# Designing a minibinder for a Lactobacillus DUF1828 protein

The target is a DUF1828 domain-containing protein from Lactobacillus, or possibly one domain of it. The site spans several strands, a helix and neighbouring loops, and the 90-residue binder faces it mainly with its second helix.

Target sequence: MFDNSLFDVLSSSWNNWKDDDIAIKPYEENEYIVLTNRVNGLNDGISFYLTLNDDGTYSLTDKILTSYLVDSQITNIRPLMNDLARMAAEYGVLIANQGAFVNNGIGLSNLNSAVQNFAELLDNVVDYAQLNAR

Starting binder: LSFLTDEEAAIEYIVRKAQEIAARVDVPADVTVDGNVVTAPGGARVEVNDDGTIASITFPIDNLKLGDPESPLIYRFYHKLIHDLLLDER

The predicted pose of the binder on its target:
Amino acid sequence: MFDNSLFDVLSSSWNNWKDDDIAIKPYEENEYIVLTNRVNGLNDGISFYLTLNDDGTYSLTDKILTSYLVDSQITNIRPLMNDLARMAAEYGVLIANQGAFVNNGIGLSNLNSAVQNFAELLDNVVDYAQLNAR
Amino acid sequence: LSFLTDEEAAIEYIVRKAQEIAARVDVPADVTVDGNVVTAPGGARVEVNDDGTIASITFPIDNLKLGDPESPLIYRFYHKLIHDLLLDER
């Protein structure tokens, strides 16, 4: 049985985006893929993963995708990592080992803004990398 | 065939999208069909229901490594594919 409460929270709180601007699909147990209509500077749609943790909080991660894209399509990411970590920290996001962007411990009432902020951060990371490759 | 089932039409669409995206991101466009499953580069797997809707899209993300030259292209291909296929189903 699908738990509609997550979709209702994101859909009803997504006031700045239309219902057709985001899709949330099951991916694995307690994990969803979030597909946004936001497009980054590489012309890639921004998507990431949402997990419902055992303690009732939520986590977001791109599973390293953004770091892979920067390193392969724009410029060597290693020299940028300190700057990117500072950018992510302003959004409450950490860069884990291997370069995954991660936001942990998100409460339900903050989930909608956390999802929007995560998409904005991933977009800004690509923009920053493009500016530093020129 | 002049008239395809919903499943057959969906499979043809998925194959065409996967081949188009593979060409755009410069990965081999090796797409195969086995029954109701489309297999695409890097091990991406799309399973289709009888009614033409997508039952699942999976990809072995754990095999990807930062610095491996093939992994980023394959991962980009996968994410473009899921965006095109799943966002249109909303």

All structures and outcomes here are computed predictions, and none has been tested experimentally. Every mutation is in the binder, and each variant is built on the running best and compared with it.

## Helix 2 and the binder's tail

Problem: What does K80->H do in helix 2?

Solution: Predicted affinity is lower. K80 lies against target D44, forms a salt bridge with it and hydrogen-bonds to the backbone of target N43. The histidine variant cannot be placed reliably, so its contacts are unknown. A stiff ring may fit here less well than a flexible chain.

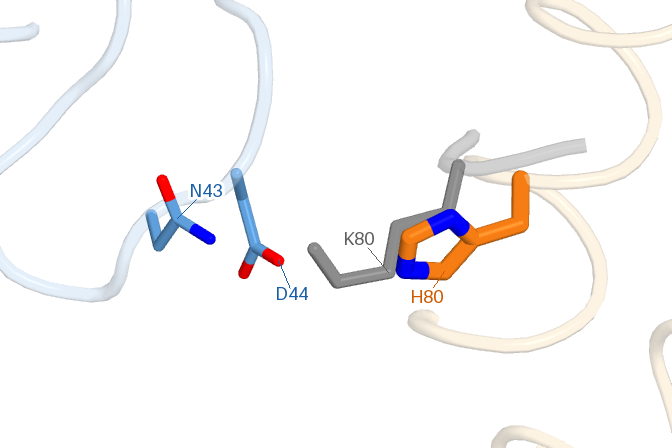
K80->H beside target N43 and D44, with the old side chain gray, the new one orange and target residues blue. Throughout, dashed lines are the polar contacts of just the one model drawn; the text follows the consensus of the predictions, so the two can differ.

Problem: How does I82->T, further along the helix, fare?

Solution: The modelled interaction is about as strong as before. Isoleucine touches target I33 and L35, while the smaller, more polar threonine reaches only I33. Binder H79 also loses touch with target Y49. These contacts appear dispensable, and I82 stays.

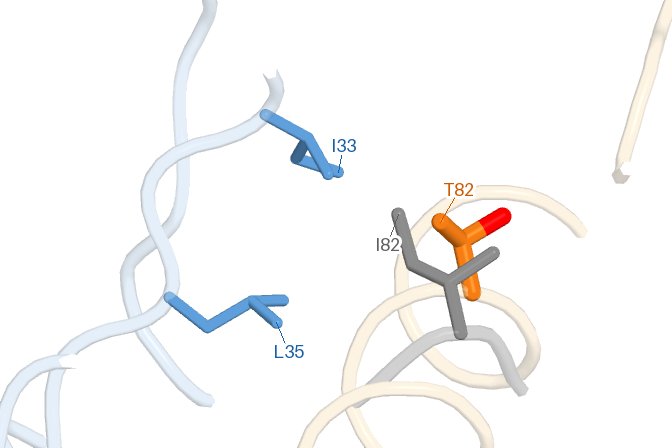
I82->T with target I33 and L35.

Problem: What follows from H79->Q, in the middle of helix 2?

Solution: It is expected to reduce affinity. H79 hydrogen-bonds to target S47 and Y49 and rests against Y49 and L65. Glutamine can also form hydrogen bonds, yet yields no dependable model of the complex, suggesting that the ring's shape matters too.

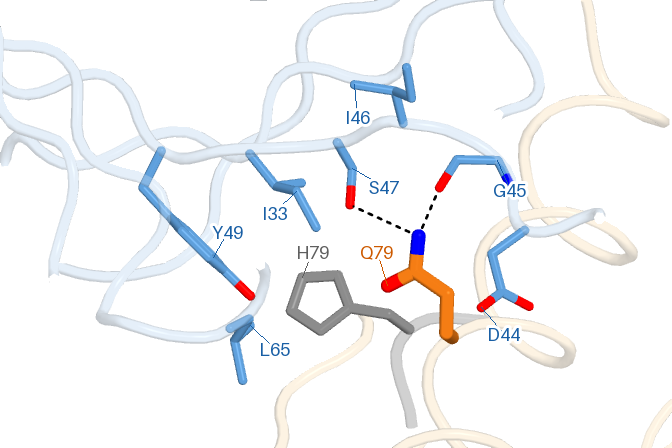
H79->Q amid target residues including S47, Y49 and L65.

Problem: What happens with R90->H, at the binder's C-terminus?

Solution: Predicted affinity hardly moves. Arginine lies along target D21, I22 and A23 and hydrogen-bonds to the I22 backbone. Histidine trades all this for a hydrogen bond to target K25. The tail seems undemanding, and R90 is retained.

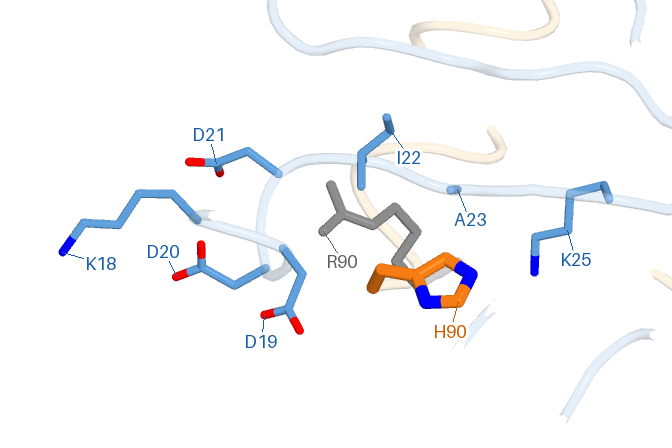
R90->H near target D21, I22, A23 and K25.

## Helix 2 and the loop leading into it

Problem: What is the effect of K65->R/L73->F, in the loop and helix 2 respectively?

Solution: Little change in affinity is expected. Neither lysine nor arginine at 65 makes a lasting target contact, and both leucine and phenylalanine at 73 only graze target Q73. Both positions are peripheral, which probably explains the result. Neither mutation is kept.

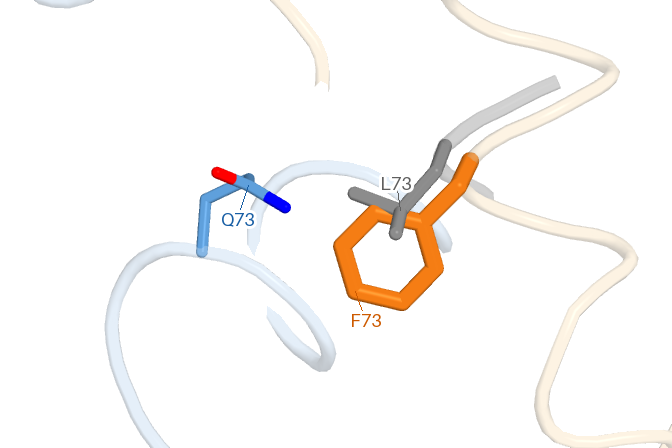
L73->F next to target Q73.

Problem: How does H79->M compare with the running best?

Solution: The modelled interaction gets weaker, and the binder's position becomes uncertain. Methionine could in principle cover target Y49 and L65, but cannot reproduce histidine's hydrogen bonds to S47 and Y49. Together with the glutamine result, this suggests that the spot needs both a ring and polar atoms.

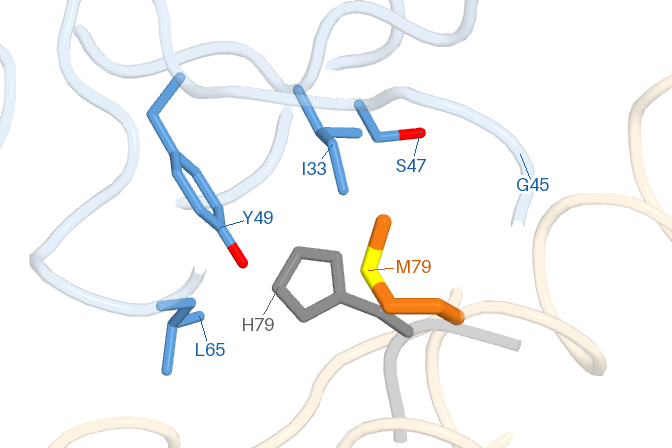
H79->M among target residues including S47, Y49 and L65.

Problem: What comes of the loop mutations F59->M/L66->Y?

Solution: Predicted binding is essentially unchanged. Methionine brushes target Y27 as phenylalanine does, and tyrosine takes over leucine's contact with target Y68. The pair adds no new contact and is not carried forward.

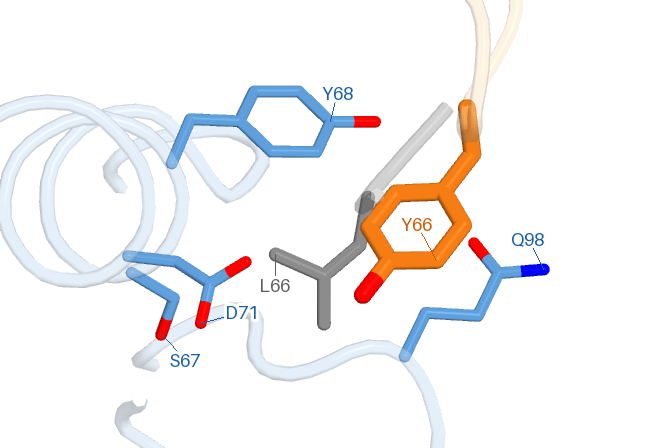
L66->Y with target S67, Y68, D71 and Q98.

Problem: What about F59->V on its own?

Solution: This is predicted to impair binding, and no trustworthy arrangement emerges. F59 only skims target Y27, so its contacts do not explain the loss. The smaller, beta-branched valine may disturb the binder's own packing or loop shape.

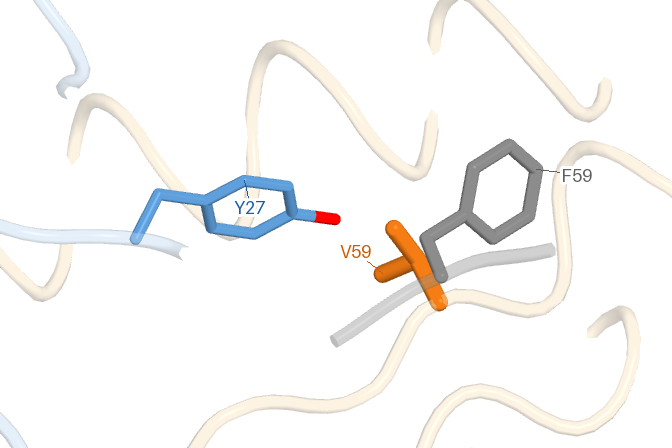
F59->V near target Y27.

Problem: How does the binder respond to H79->R?

Solution: Affinity is predicted to be lower, with the complex too uncertain to read. Arginine offers hydrogen-bond donors but is long and charged, probably a poor match for the space histidine fills between target S47, Y49 and L65. None of the three replacements preserves that compact, polar ring.

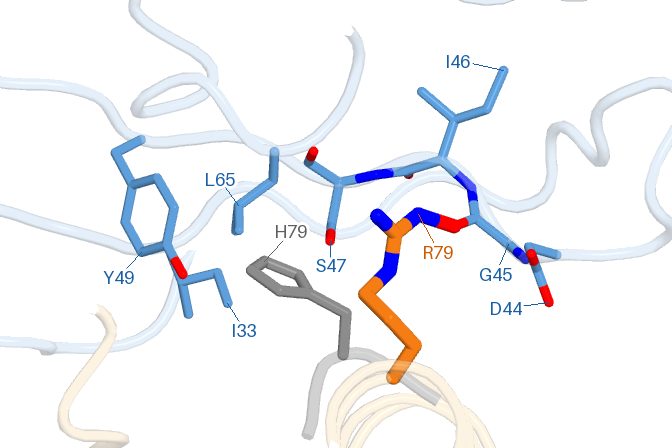
H79->R surrounded by target residues including D44, S47, Y49 and L65.

Problem: What does F59->I do in the loop?

Solution: The mutation is expected to reduce affinity, and the model cannot settle on a placement. Phenylalanine's light touch on target Y27 again explains little. Isoleucine and valine both branch close to the backbone, whereas the methionine tolerated in the earlier pair does not, so branching may be the difficulty.

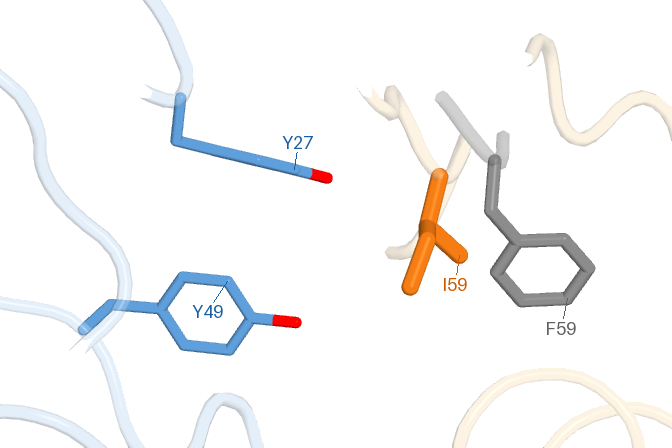
F59->I near target Y27 and Y49.

Problem: What results from L66->R/K80->L, in the loop and helix 2?

Solution: Predicted affinity is higher, and this variant becomes the running best. R66 keeps leucine's contact with target Y68, while its charged tip adds a salt bridge to target D71 and a hydrogen bond to the target Q98 backbone.

L80 still lies against target D44 but gives up lysine's polar bonds. Binder R24, in helix 1, now pairs with D44 and hydrogen-bonds to the backbone of target L42 and N43. A lysine at 80 is therefore not essential, although neither mutation can be credited alone.

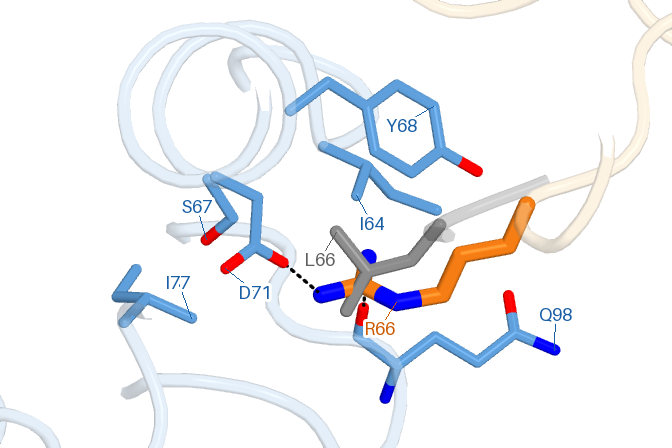
L66->R with target residues including Y68, D71 and Q98.

## Strand 4 and the target's D44 loop

Problem: How does I57->Y, in the binder's fourth strand, turn out?

Solution: The modelled interaction gets stronger, so Y57 joins the running best. Isoleucine scarcely reaches target Y27. Tyrosine packs against it and hydrogen-bonds to the backbone of target P26, plausibly thanks to its longer reach and polar tip. Meanwhile, binder H79 exchanges its contacts with target Y49 for a bond to the G45 backbone and closer packing on S47.

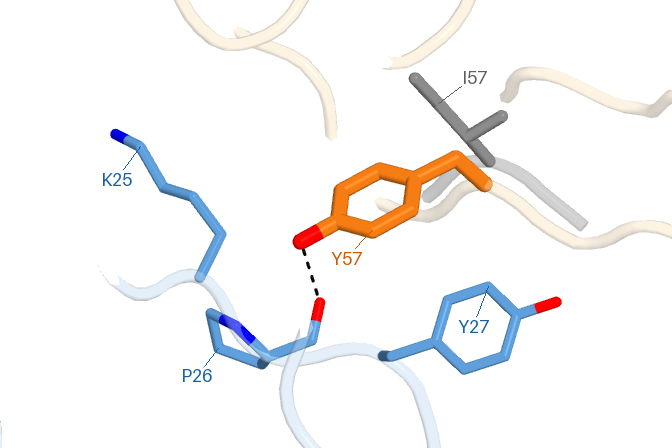
I57->Y beside target K25, P26 and Y27.

Problem: What is the outcome of L80->Q?

Solution: It is predicted to impair binding, so L80 stays. Glutamine maintains the contact with target D44 and even adds a hydrogen bond to the target G45 backbone. However, binder R66 loses its salt bridge to target D71, and binder R24 its bond to the L42 backbone. Those losses may outweigh the local gain.

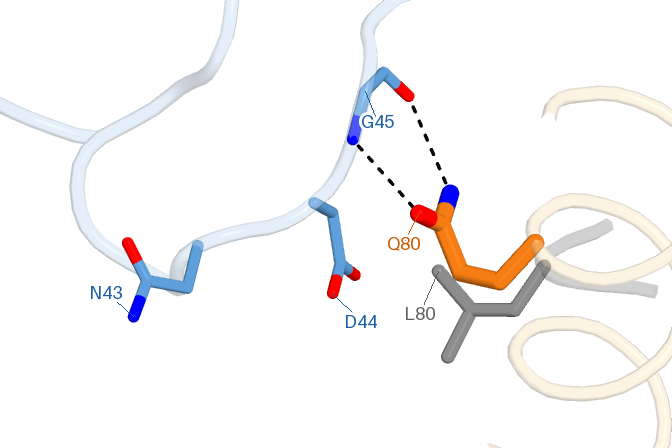
L80->Q with target N43, D44 and G45.

## Facing the target helix around Y68

Problem: What does P72->G do, early in helix 2?

Solution: Predicted affinity is much higher, and G72 enters the running best. Proline presses on target S72, whereas glycine only just meets S72 and Y68. The backbone of binder R66 gains a hydrogen bond to target Y68, and binder R76 regains one to the target L42 backbone. Removing the rigid ring may let neighbouring residues settle into better positions.

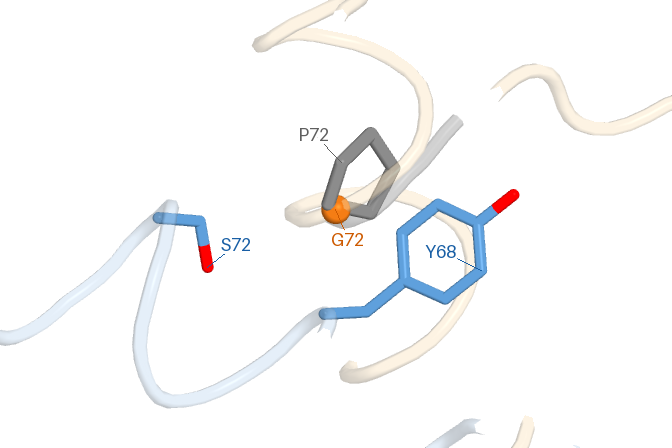
P72->G facing target Y68 and S72.

Problem: How does the loop mutation L64->F fare?

Solution: The modelled interaction weakens, and L64 remains. Leucine rests on target Y68, and phenylalanine touches target I64 as well. Binder F59 and I61 gain contacts with target Y27, but binder Y75 stops packing against target K63 and Y68, and R76 loses its bond to the L42 backbone. The larger ring may be crowding Y75.

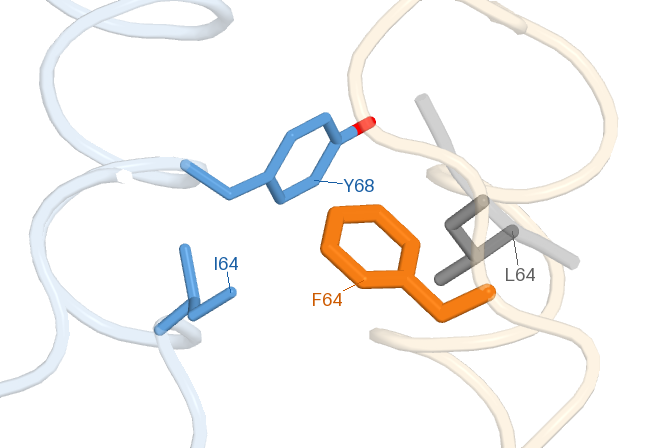
L64->F against target I64 and Y68.

Problem: What happens with P69->D/Y75->E, both in helix 2?

Solution: The pair is expected to reduce affinity sharply and is discarded. Position 69 has only a glancing contact before and after. Y75 packs against target K63, L65 and Y68 and hydrogen-bonds to the K63 backbone, while glutamate retains only L65. Binder R66 also loses its hold on target Y68 and D71. Putting a charge in place of a well-packed aromatic ring is a likely cause, though the two mutations are not separated.

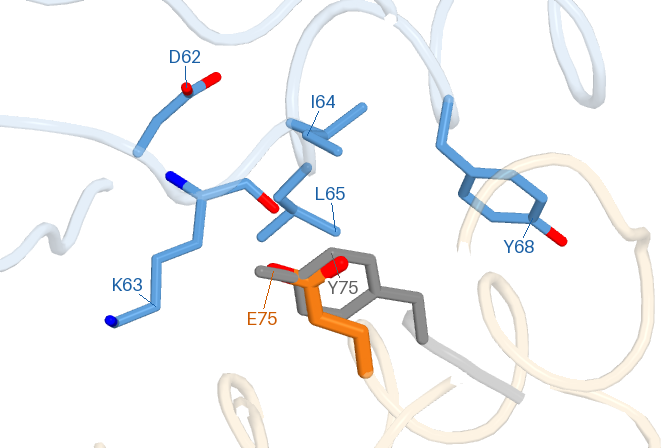
Y75->E with target D62, K63, I64, L65 and Y68.

Problem: What follows from R76->Q, in the same helix?

Solution: Predicted affinity is far lower, so R76 is kept. Arginine forms a salt bridge with target D44, hydrogen-bonds to Q73 and the L42 backbone, and packs against L69 and Q73. The shorter, neutral glutamine holds no stable contact. The binder shifts, and its R24 loses target D44 too. Arginine's length and charge seem to anchor it between the target's loop and helix.

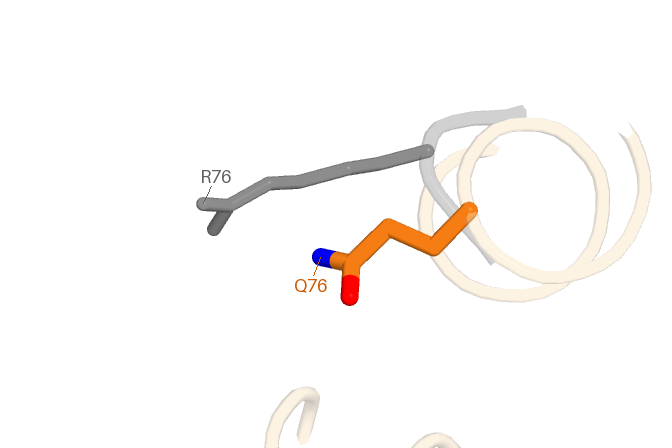
R76->Q with the old binder laid onto the new pose, where no target residue is close enough to be drawn.

## What this target wants from a binder

The best design overall carries I57->Y/L66->R/P72->G/K80->L. Its predicted affinity is much higher than that of the starting binder, and its interface is modelled with confidence.

Best design: LSFLTDEEAAIEYIVRKAQEIAARVDVPADVTVDGNVVTAPGGARVEVNDDGTIASYTFPIDNLKRGDPESGLIYRFYHLLIHDLLLDER

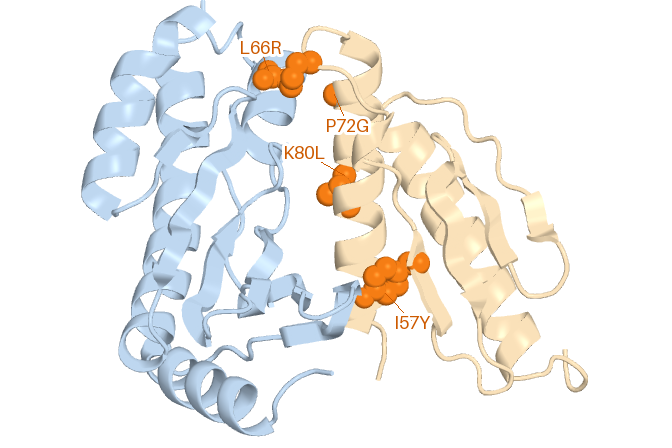
The whole final complex, with the target pale blue, the binder pale orange and the side chains that differ from the start as orange spheres.

The predictions favor an interface centred on helix 2: an aromatic Y75 against target K63, L65 and Y68, a long, positive R76 reaching target D44, and a compact, polar H79 at target S47. Binder H83 and L86 cover target L35 and its neighbours, though neither is varied here.

Around this core, they favor tyrosine at 57 against target P26 and Y27, and glycine rather than proline at 72. Arginine at 66, reaching target D71, is favored together with leucine at 80, with binder R24 supplying a second positive partner for target D44. Positions 65, 73, 82 and 90 tolerate the substitutions tried.

The predictions argue against glutamine, methionine or arginine at 79, glutamine at 76, histidine or glutamine at 80, beta-branched residues at 59, phenylalanine at 64, and the acidic pair at 69 and 75. An added contact appears useful only when it does not cost the binder a more important one elsewhere.